Interviewer: The target is the CRISPR system Cms protein Csm2, from Methanobrevibacter: MSDINDVIGKINACGTLSEIPTKDFLDAETGYAHIVAKNSKKLNTTQLRKFFAALKKLEQKDTWDEIETEFYLLKPRMAVSVGRKNLPKPFYDVILAAMAKVDNVSDEEVIVKNFDIFVKFFEAIVAYHKYEEEVSKSQRRRY

The starting binder is an antibody Fv: VH: QVQLVQSGAEVKKPGASVKVSCKAFGYTLTDYVTHWVRQAPGQGLEWVGWILTNSGKTNYAQKFQGRVTMTRDTSISTAYMELSRLRSDDTAVYYCARSGYVRRRLKIWGQGTMVTVSS VL: DIQMTQSPSSVSASVGDRVTIACRASESVDNYLNWYQQRPGKAPQLLIYAASNLYSGVPSRFSGSGSGTDFTLTINSLQPEDFATYYCQQGWDLPVTFGGGTKLEIK

Folding the sequences together gives this model.
Amino acid sequence: MSDINDVIGKINACGTLSEIPTKDFLDAETGYAHIVAKNSKKLNTTQLRKFFAALKKLEQKDTWDEIETEFYLLKPRMAVSVGRKNLPKPFYDVILAAMAKVDNVSDEEVIVKNFDIFVKFFEAIVAYHKYEEEVSKSQRRRY
Amino acid sequence: QVQLVQSGAEVKKPGASVKVSCKAFGYTLTDYVTHWVRQAPGQGLEWVGWILTNSGKTNYAQKFQGRVTMTRDTSISTAYMELSRLRSDDTAVYYCARSGYVRRRLKIWGQGTMVTVSS
Amino acid sequence: DIQMTQSPSSVSASVGDRVTIACRASESVDNYLNWYQQRPGKAPQLLIYAASNLYSGVPSRFSGSGSGTDFTLTINSLQPEDFATYYCQQGWDLPVTFGGGTKLEIK
Repeated sequence: MSDINDVIGKINACGTLSEIPTKDFLDAETGYAHIVAKNSKKLNTTQLRKFFAALKKLEQKDTWDEIETEFYLLKPRMAVSVGRKNLPKPFYDVILAAMAKVDNVSDEEVIVKNFDIFVKFFEAIVAYHKYEEEVSKSQRRRY
Repeated sequence: QVQLVQSGAEVKKPGASVKVSCKAFGYTLTDYVTHWVRQAPGQGLEWVGWILTNSGKTNYAQKFQGRVTMTRDTSISTAYMELSRLRSDDTAVYYCARSGYVRRRLKIWGQGTMVTVSS
Repeated sequence: DIQMTQSPSSVSASVGDRVTIACRASESVDNYLNWYQQRPGKAPQLLIYAASNLYSGVPSRFSGSGSGTDFTLTINSLQPEDFATYYCQQGWDLPVTFGGGTKLEIK
């Protein structure tokens, strides 16, 4: 059973993204973000930071109407990167699962709070990807 | 240019009502939330409430519940705050401010309206 | 209601000084914490949003930090125009609440 498939399963089981405790997302040992970063082979730091930068620009906006179109455009933009083999499919599948739990309610305040949680989740994946990269460098240097 | 322009200073007696206006320029009033915040002389900022200018739904701080009414006239891009049964401790500068529907970042402020309540 | 506590209530400082202002929420507000500057006789102006992001046109000598309940505004190398009152404000829950303010005065 894939560790990434377990994360997808946990995300799919929640009602909406804000129901998932911060510790479950972000914990260094058991958190979803670290599991995704560790188990996503070929995850490209440049592509990851590009998508994260786009999300941070949306965090500056005031309303869901200002965020919504660019949020939805993230899906096809990541799909292009998957098709060009610059982004792993399992990572893409986790991000899609999380995105589906952002706007699956009608209350705009909840939608935007979910969006902000999604951005933190993505940020944590970026951070743990950097950590895993540095661990790999240390192991190679030993040999 | 985006701005909020408020009605002029008011002097009222205790027990009266005051209605302050806030006209929006350079944006569509119904795309944003209009807040009202007051400041007594030498004091801090106190949130009075907000109005969702698209629907007319309001939320008032508990302290003002039953005495404040917030409305808008979208045809003239104007929000209003009416405070009734005025007391001397209602003397303050009343600001309108704009935020989005969430995160409540008050990015645009009116110039303020001084309301003085004295016998 | 989420109470916001600022400290100090006032501070005297000189041009060029570094000043730190604290803001504490009675319960977590995540990073939904904003800072405002109010010059005498003027409306407040947004300075920092989401705890640490500078609003448009705000000089880089301003910075914000914190999350959850404990937040800090820092001004490096004070300028004459920085002598004003500063307010924190939470946007997490209703009612919207402000800190009591910190008046920054010239020494």

Where do they meet?

Designer: On a largely acidic patch of helices and loops. One side includes target E59, Q60 and D62, and the other includes E108, E109, V112, K113 and D116. The heavy-chain CDR-H3 loop, rich in arginine, reaches both sides, while light-chain aromatic rings lie against target Q60, K113 and D116. Numbering runs sequentially along each chain, without an antibody scheme. All structures and binding effects here are computed, and none is measured.

Interviewer: Is predicted binding better after light-chain Y32V, or not?

Designer: Not. It's predicted to be worse. This CDR-L1 tyrosine rests against target K113 and D116 and hydrogen-bonds to D116. Valine, short and without a hydroxyl, keeps no stable contact. Light-chain W92 also stops packing against target K113, and heavy-chain Y101 leaves target E108, so the tyrosine may support the wider interface too.

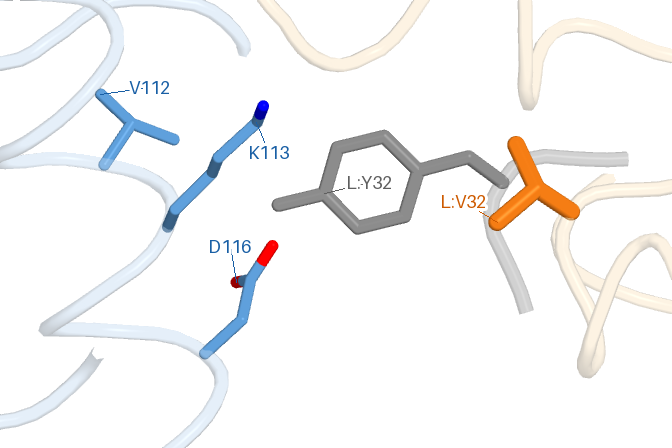
Light-chain Y32V, with the old side chain in gray, the new one in orange, and target V112, K113 and D116 in blue. In every panel, a dashed line is a polar contact in that particular model; the discussion ignores those that don't recur across predictions.

Interviewer: Say we put heavy-chain G100K into the binder. Gain, loss, or no real change?

Designer: A large predicted gain, and this variant becomes the parent sequence. The CDR-H3 glycine only grazes target D62, whereas lysine lies against D62 and T63. Heavy-chain R105 gains a salt bridge to target D62 and a hydrogen bond to the K61 backbone, and heavy-chain Y101 now meets target E109. In exchange, heavy-chain R103 loses its bond to the target E59 backbone, and heavy-chain K107 loses its bond to the target Q60 backbone and its packing on D62. My inference is that a long side chain fills unused space and helps seat the loop.

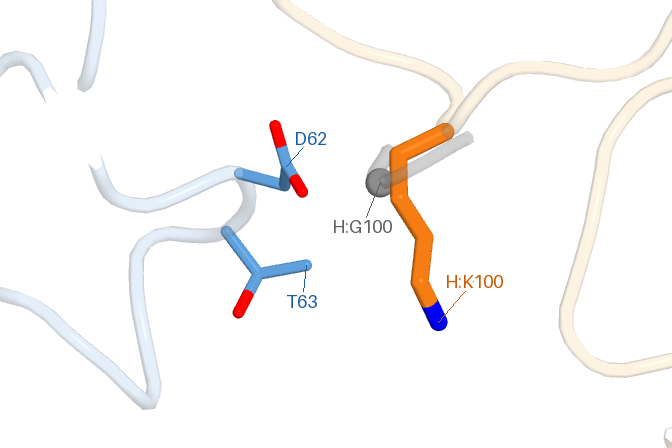
Heavy-chain G100K beside target D62 and T63.

Interviewer: If heavy-chain R103V is made, would you call the result a stronger or weaker binder?

Designer: Far weaker, by prediction. The arginine spans the site, hydrogen-bonding to the target backbone at L58 and K61, lying against V112 and forming a salt bridge with D116. Valine has neither the reach nor the charge for that. The variant can't be placed reliably on the target, so its contacts are unknown.

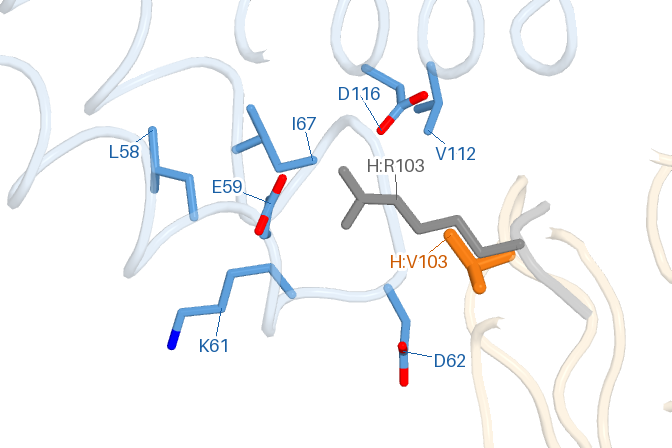
Heavy-chain R103V among target residues including L58, K61, V112 and D116.

Interviewer: Does light-chain W92Y improve binding, or not?

Designer: No, the prediction is about unchanged, and the parent sequence keeps tryptophan. This CDR-L3 residue packs against target K113 and I117, and its backbone hydrogen-bonds to K113. Tyrosine preserves the K113 interactions and gives up I117, which suggests that touching I117 is dispensable.

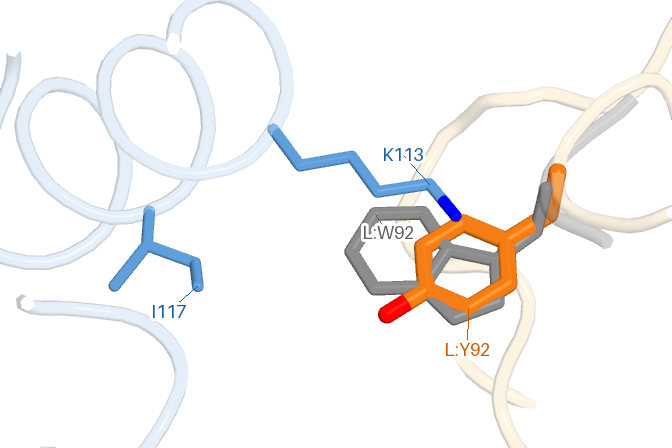
Light-chain W92Y with target K113 and I117.

Interviewer: Say we make it light-chain W92L. Gain, loss, or much the same?

Designer: A large computed loss. Leucine still touches target K113, but the backbone hydrogen bond disappears along with the I117 contact. Since tyrosine manages without I117, the bond looks like the more telling difference. A broad aromatic ring may hold the binder's backbone where the lysine can reach it.

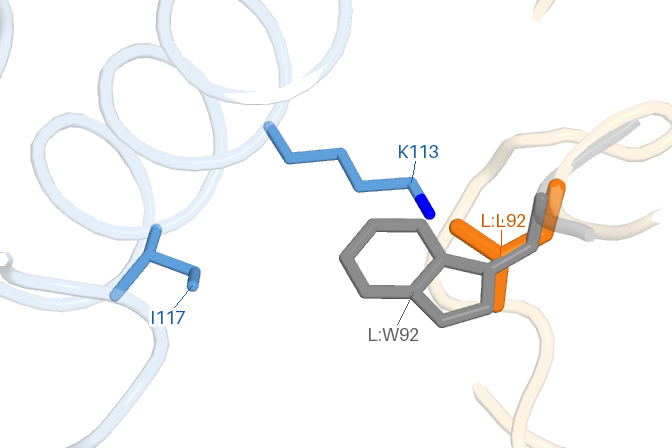
Light-chain W92L next to target K113 and I117.

Interviewer: With heavy-chain R103Y, is the binder stronger or weaker?

Designer: Much weaker, the prediction says, and no dependable bound arrangement emerges. Tyrosine is large and can donate a hydrogen bond, but it's neutral. It probably can't replace an arginine tip that pairs with target D116 while also bonding to the backbone at L58 and K61.

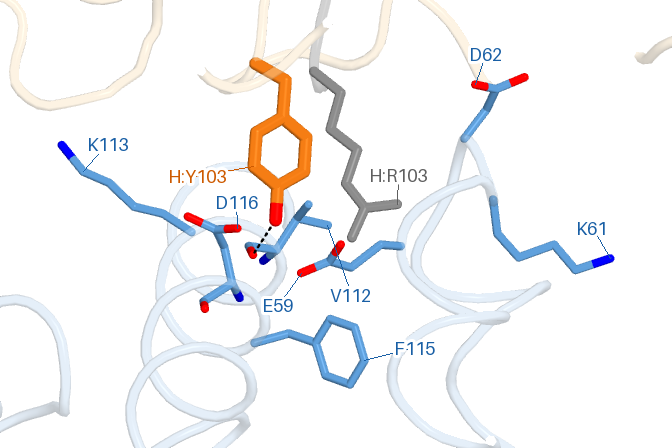
Heavy-chain R103Y amid target residues including E59, K61, V112 and D116.

Interviewer: Is binding any better after light-chain Y32F?

Designer: No, it's predicted to be far worse. Phenylalanine keeps the packing against target K113 and D116 and even adds V112, but without the hydroxyl it can't hydrogen-bond to D116. Elsewhere, heavy-chain R103 gains contact with target D62 but loses its bond to the L58 backbone, heavy-chain Y101 leaves target E109, and light-chain N53 loses a hydrogen bond to target E59. Valine and phenylalanine both fall short, which points to the hydroxyl as important.

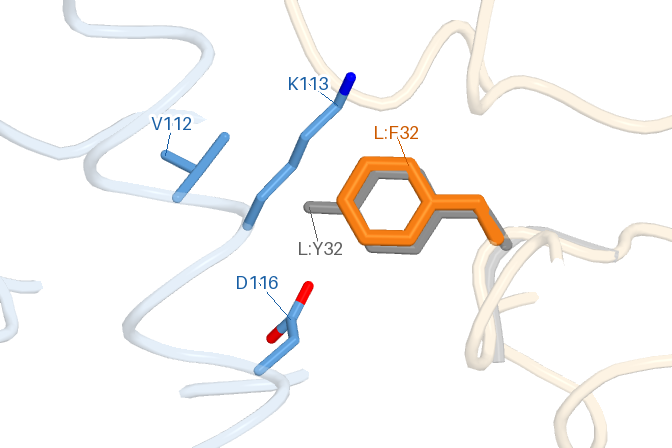
Light-chain Y32F against target V112, K113 and D116.

Interviewer: Suppose we introduce heavy-chain R105G. Gain, loss, or no real change?

Designer: Loss, and a large one in the prediction. In the parent sequence, this arginine hydrogen-bonds to the target backbone at E59 and K61 and pairs with the charge of D62. Glycine removes the side chain and may loosen the loop as well. That remains an inference, because the variant's position on the target is uncertain.

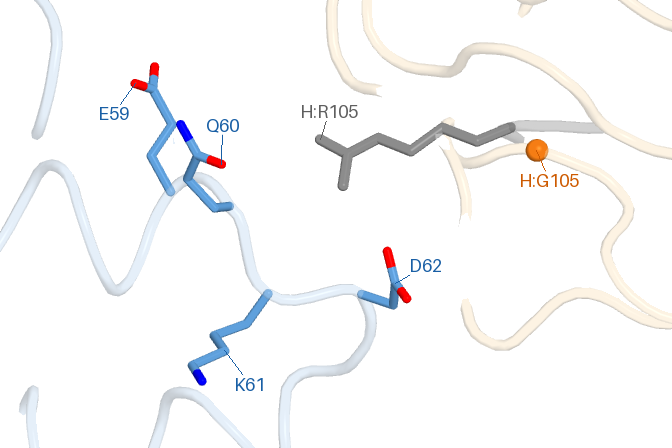
Heavy-chain R105G alongside target E59, Q60, K61 and D62.

Interviewer: Would heavy-chain R103W give a stronger or weaker binder?

Designer: A far weaker one is expected, again without a trustworthy model of the complex. Tryptophan offers plenty of surface but no positive charge for target D116. With valine, tyrosine and tryptophan all failing, the position seems to need arginine's combination of reach, charge and hydrogen bonding.

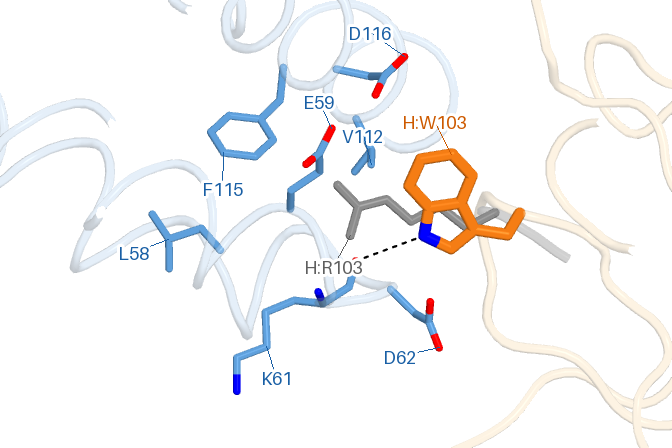
Heavy-chain R103W with target residues including L58, K61, V112, F115 and D116.

Interviewer: Is binding better after heavy-chain K107T, or not?

Designer: Not. It's modelled as worse. The CDR-H3 lysine forms a salt bridge with target D62, while threonine makes no lasting contact. Heavy-chain R103 regains its bond to the target E59 backbone, but light-chain N53 loses its own bond to that residue. The charge pair appears useful even though heavy-chain R105 also engages target D62.

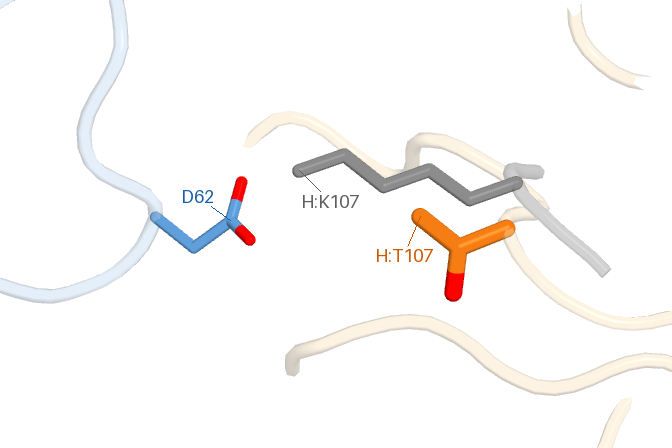
Heavy-chain K107T near target D62.

Interviewer: Say we engineer in heavy-chain K100Q. Does binding gain, lose, or hold?

Designer: No real change is predicted, so lysine stays. Glutamine lies against target D62 and T63 just as lysine does. Because it's neutral, the advantage over glycine probably comes from having a side chain there to pack, with charge adding little.

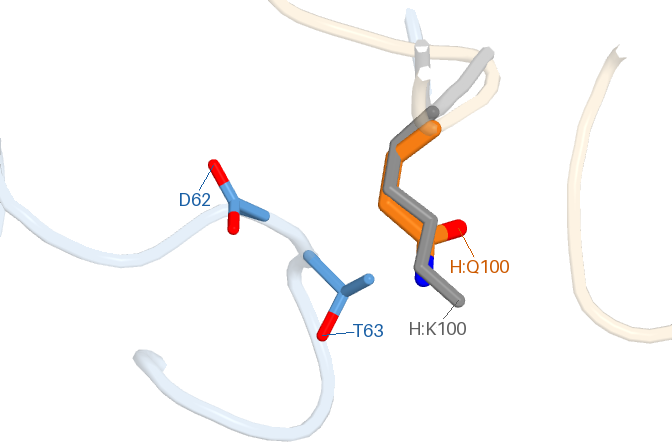
Heavy-chain K100Q beside target D62 and T63.

Interviewer: If the swap is light-chain Y49F, stronger or weaker?

Designer: Neither. Predicted binding is comparable, and the swap isn't carried forward. Either ring at this framework position rests on target Q60, and in the variant light-chain N53 adds a hydrogen bond to that glutamine. Unlike the hydroxyl of light-chain Y32, this one shows no bond to the target, which may be why it's expendable.

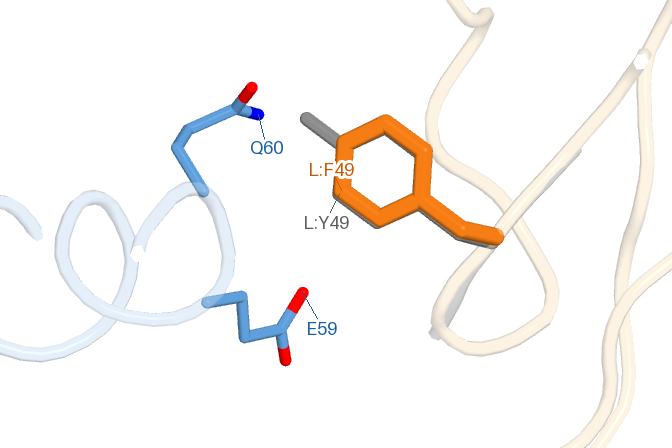
Light-chain Y49F with target E59 and Q60.

Interviewer: Is binding better after light-chain D30V, or not?

Designer: Better, yes, as predicted, and this becomes the parent sequence. The CDR-L1 aspartate has a salt bridge with target K120 in the starting design, but by this stage it only brushes D116, I117 and K120. Valine just skims D116 and K120, so the contacts don't explain the gain. Removing a negative charge near target D116 might help.

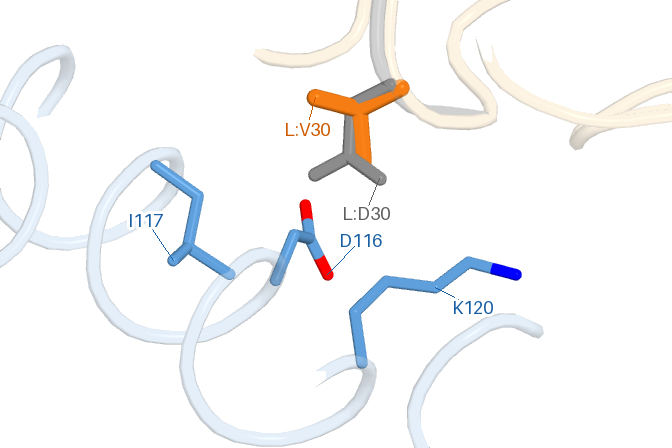
Light-chain D30V near target D116, I117 and K120.

Interviewer: Say we add heavy-chain V102K. Gain, loss, or no real change?

Designer: A large predicted loss, so valine stays. In CDR-H3 it sits against target E108, E109 and V112. Lysine keeps those contacts and adds a salt bridge to E108, so the contacts alone don't account for the result. Possibly, confining a long, charged side chain beside hydrophobic V112 costs more than the bridge returns.

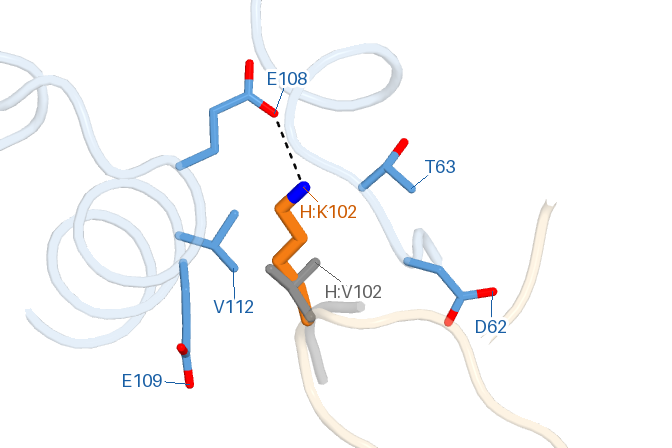
Heavy-chain V102K among target D62, T63, E108, E109 and V112.

Interviewer: Which design comes out best overall?

Designer: The one carrying heavy-chain G100K and light-chain D30V. It's predicted to bind far better than the start, with a confidently modelled interface. Its sequence is: VH: QVQLVQSGAEVKKPGASVKVSCKAFGYTLTDYVTHWVRQAPGQGLEWVGWILTNSGKTNYAQKFQGRVTMTRDTSISTAYMELSRLRSDDTAVYYCARSKYVRRRLKIWGQGTMVTVSS VL: DIQMTQSPSSVSASVGDRVTIACRASESVVNYLNWYQQRPGKAPQLLIYAASNLYSGVPSRFSGSGSGTDFTLTINSLQPEDFATYYCQQGWDLPVTFGGGTKLEIK

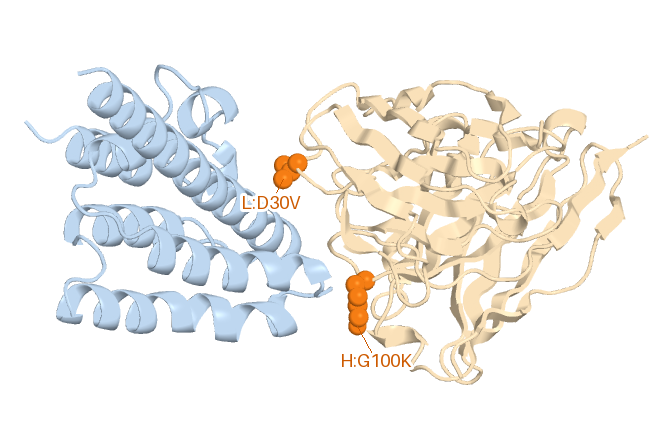
The whole final complex, with the target in pale blue, the binder in pale orange, and heavy-chain K100 and light-chain V30 as orange spheres.

Interviewer: What does this target want from a binder?

Designer: The predictions favor precisely placed positive charges in CDR-H3. Heavy-chain R103 and R105 bond to the target's backbone while pairing with its D116 and D62, respectively, and heavy-chain K107 reinforces the hold on target D62. Heavy-chain R104 pairs with target E109, though no variant tests it. Heavy-chain position 100 suits a long side chain, lysine or glutamine, against target D62 and T63.

They also favor tyrosine at light-chain 32, with its hydroxyl on target D116, and tryptophan or tyrosine at light-chain 92, against target K113. Light-chain 49 accepts tyrosine or phenylalanine, and light-chain 30 does better with valine than aspartate.

They argue against replacing the anchoring arginines, removing the light-chain Y32 hydroxyl, or trading the ring at light-chain 92 for leucine. Nor does this acidic site welcome positive charge everywhere: at heavy-chain 102, the predictions strongly favor compact, nonpolar valine over lysine.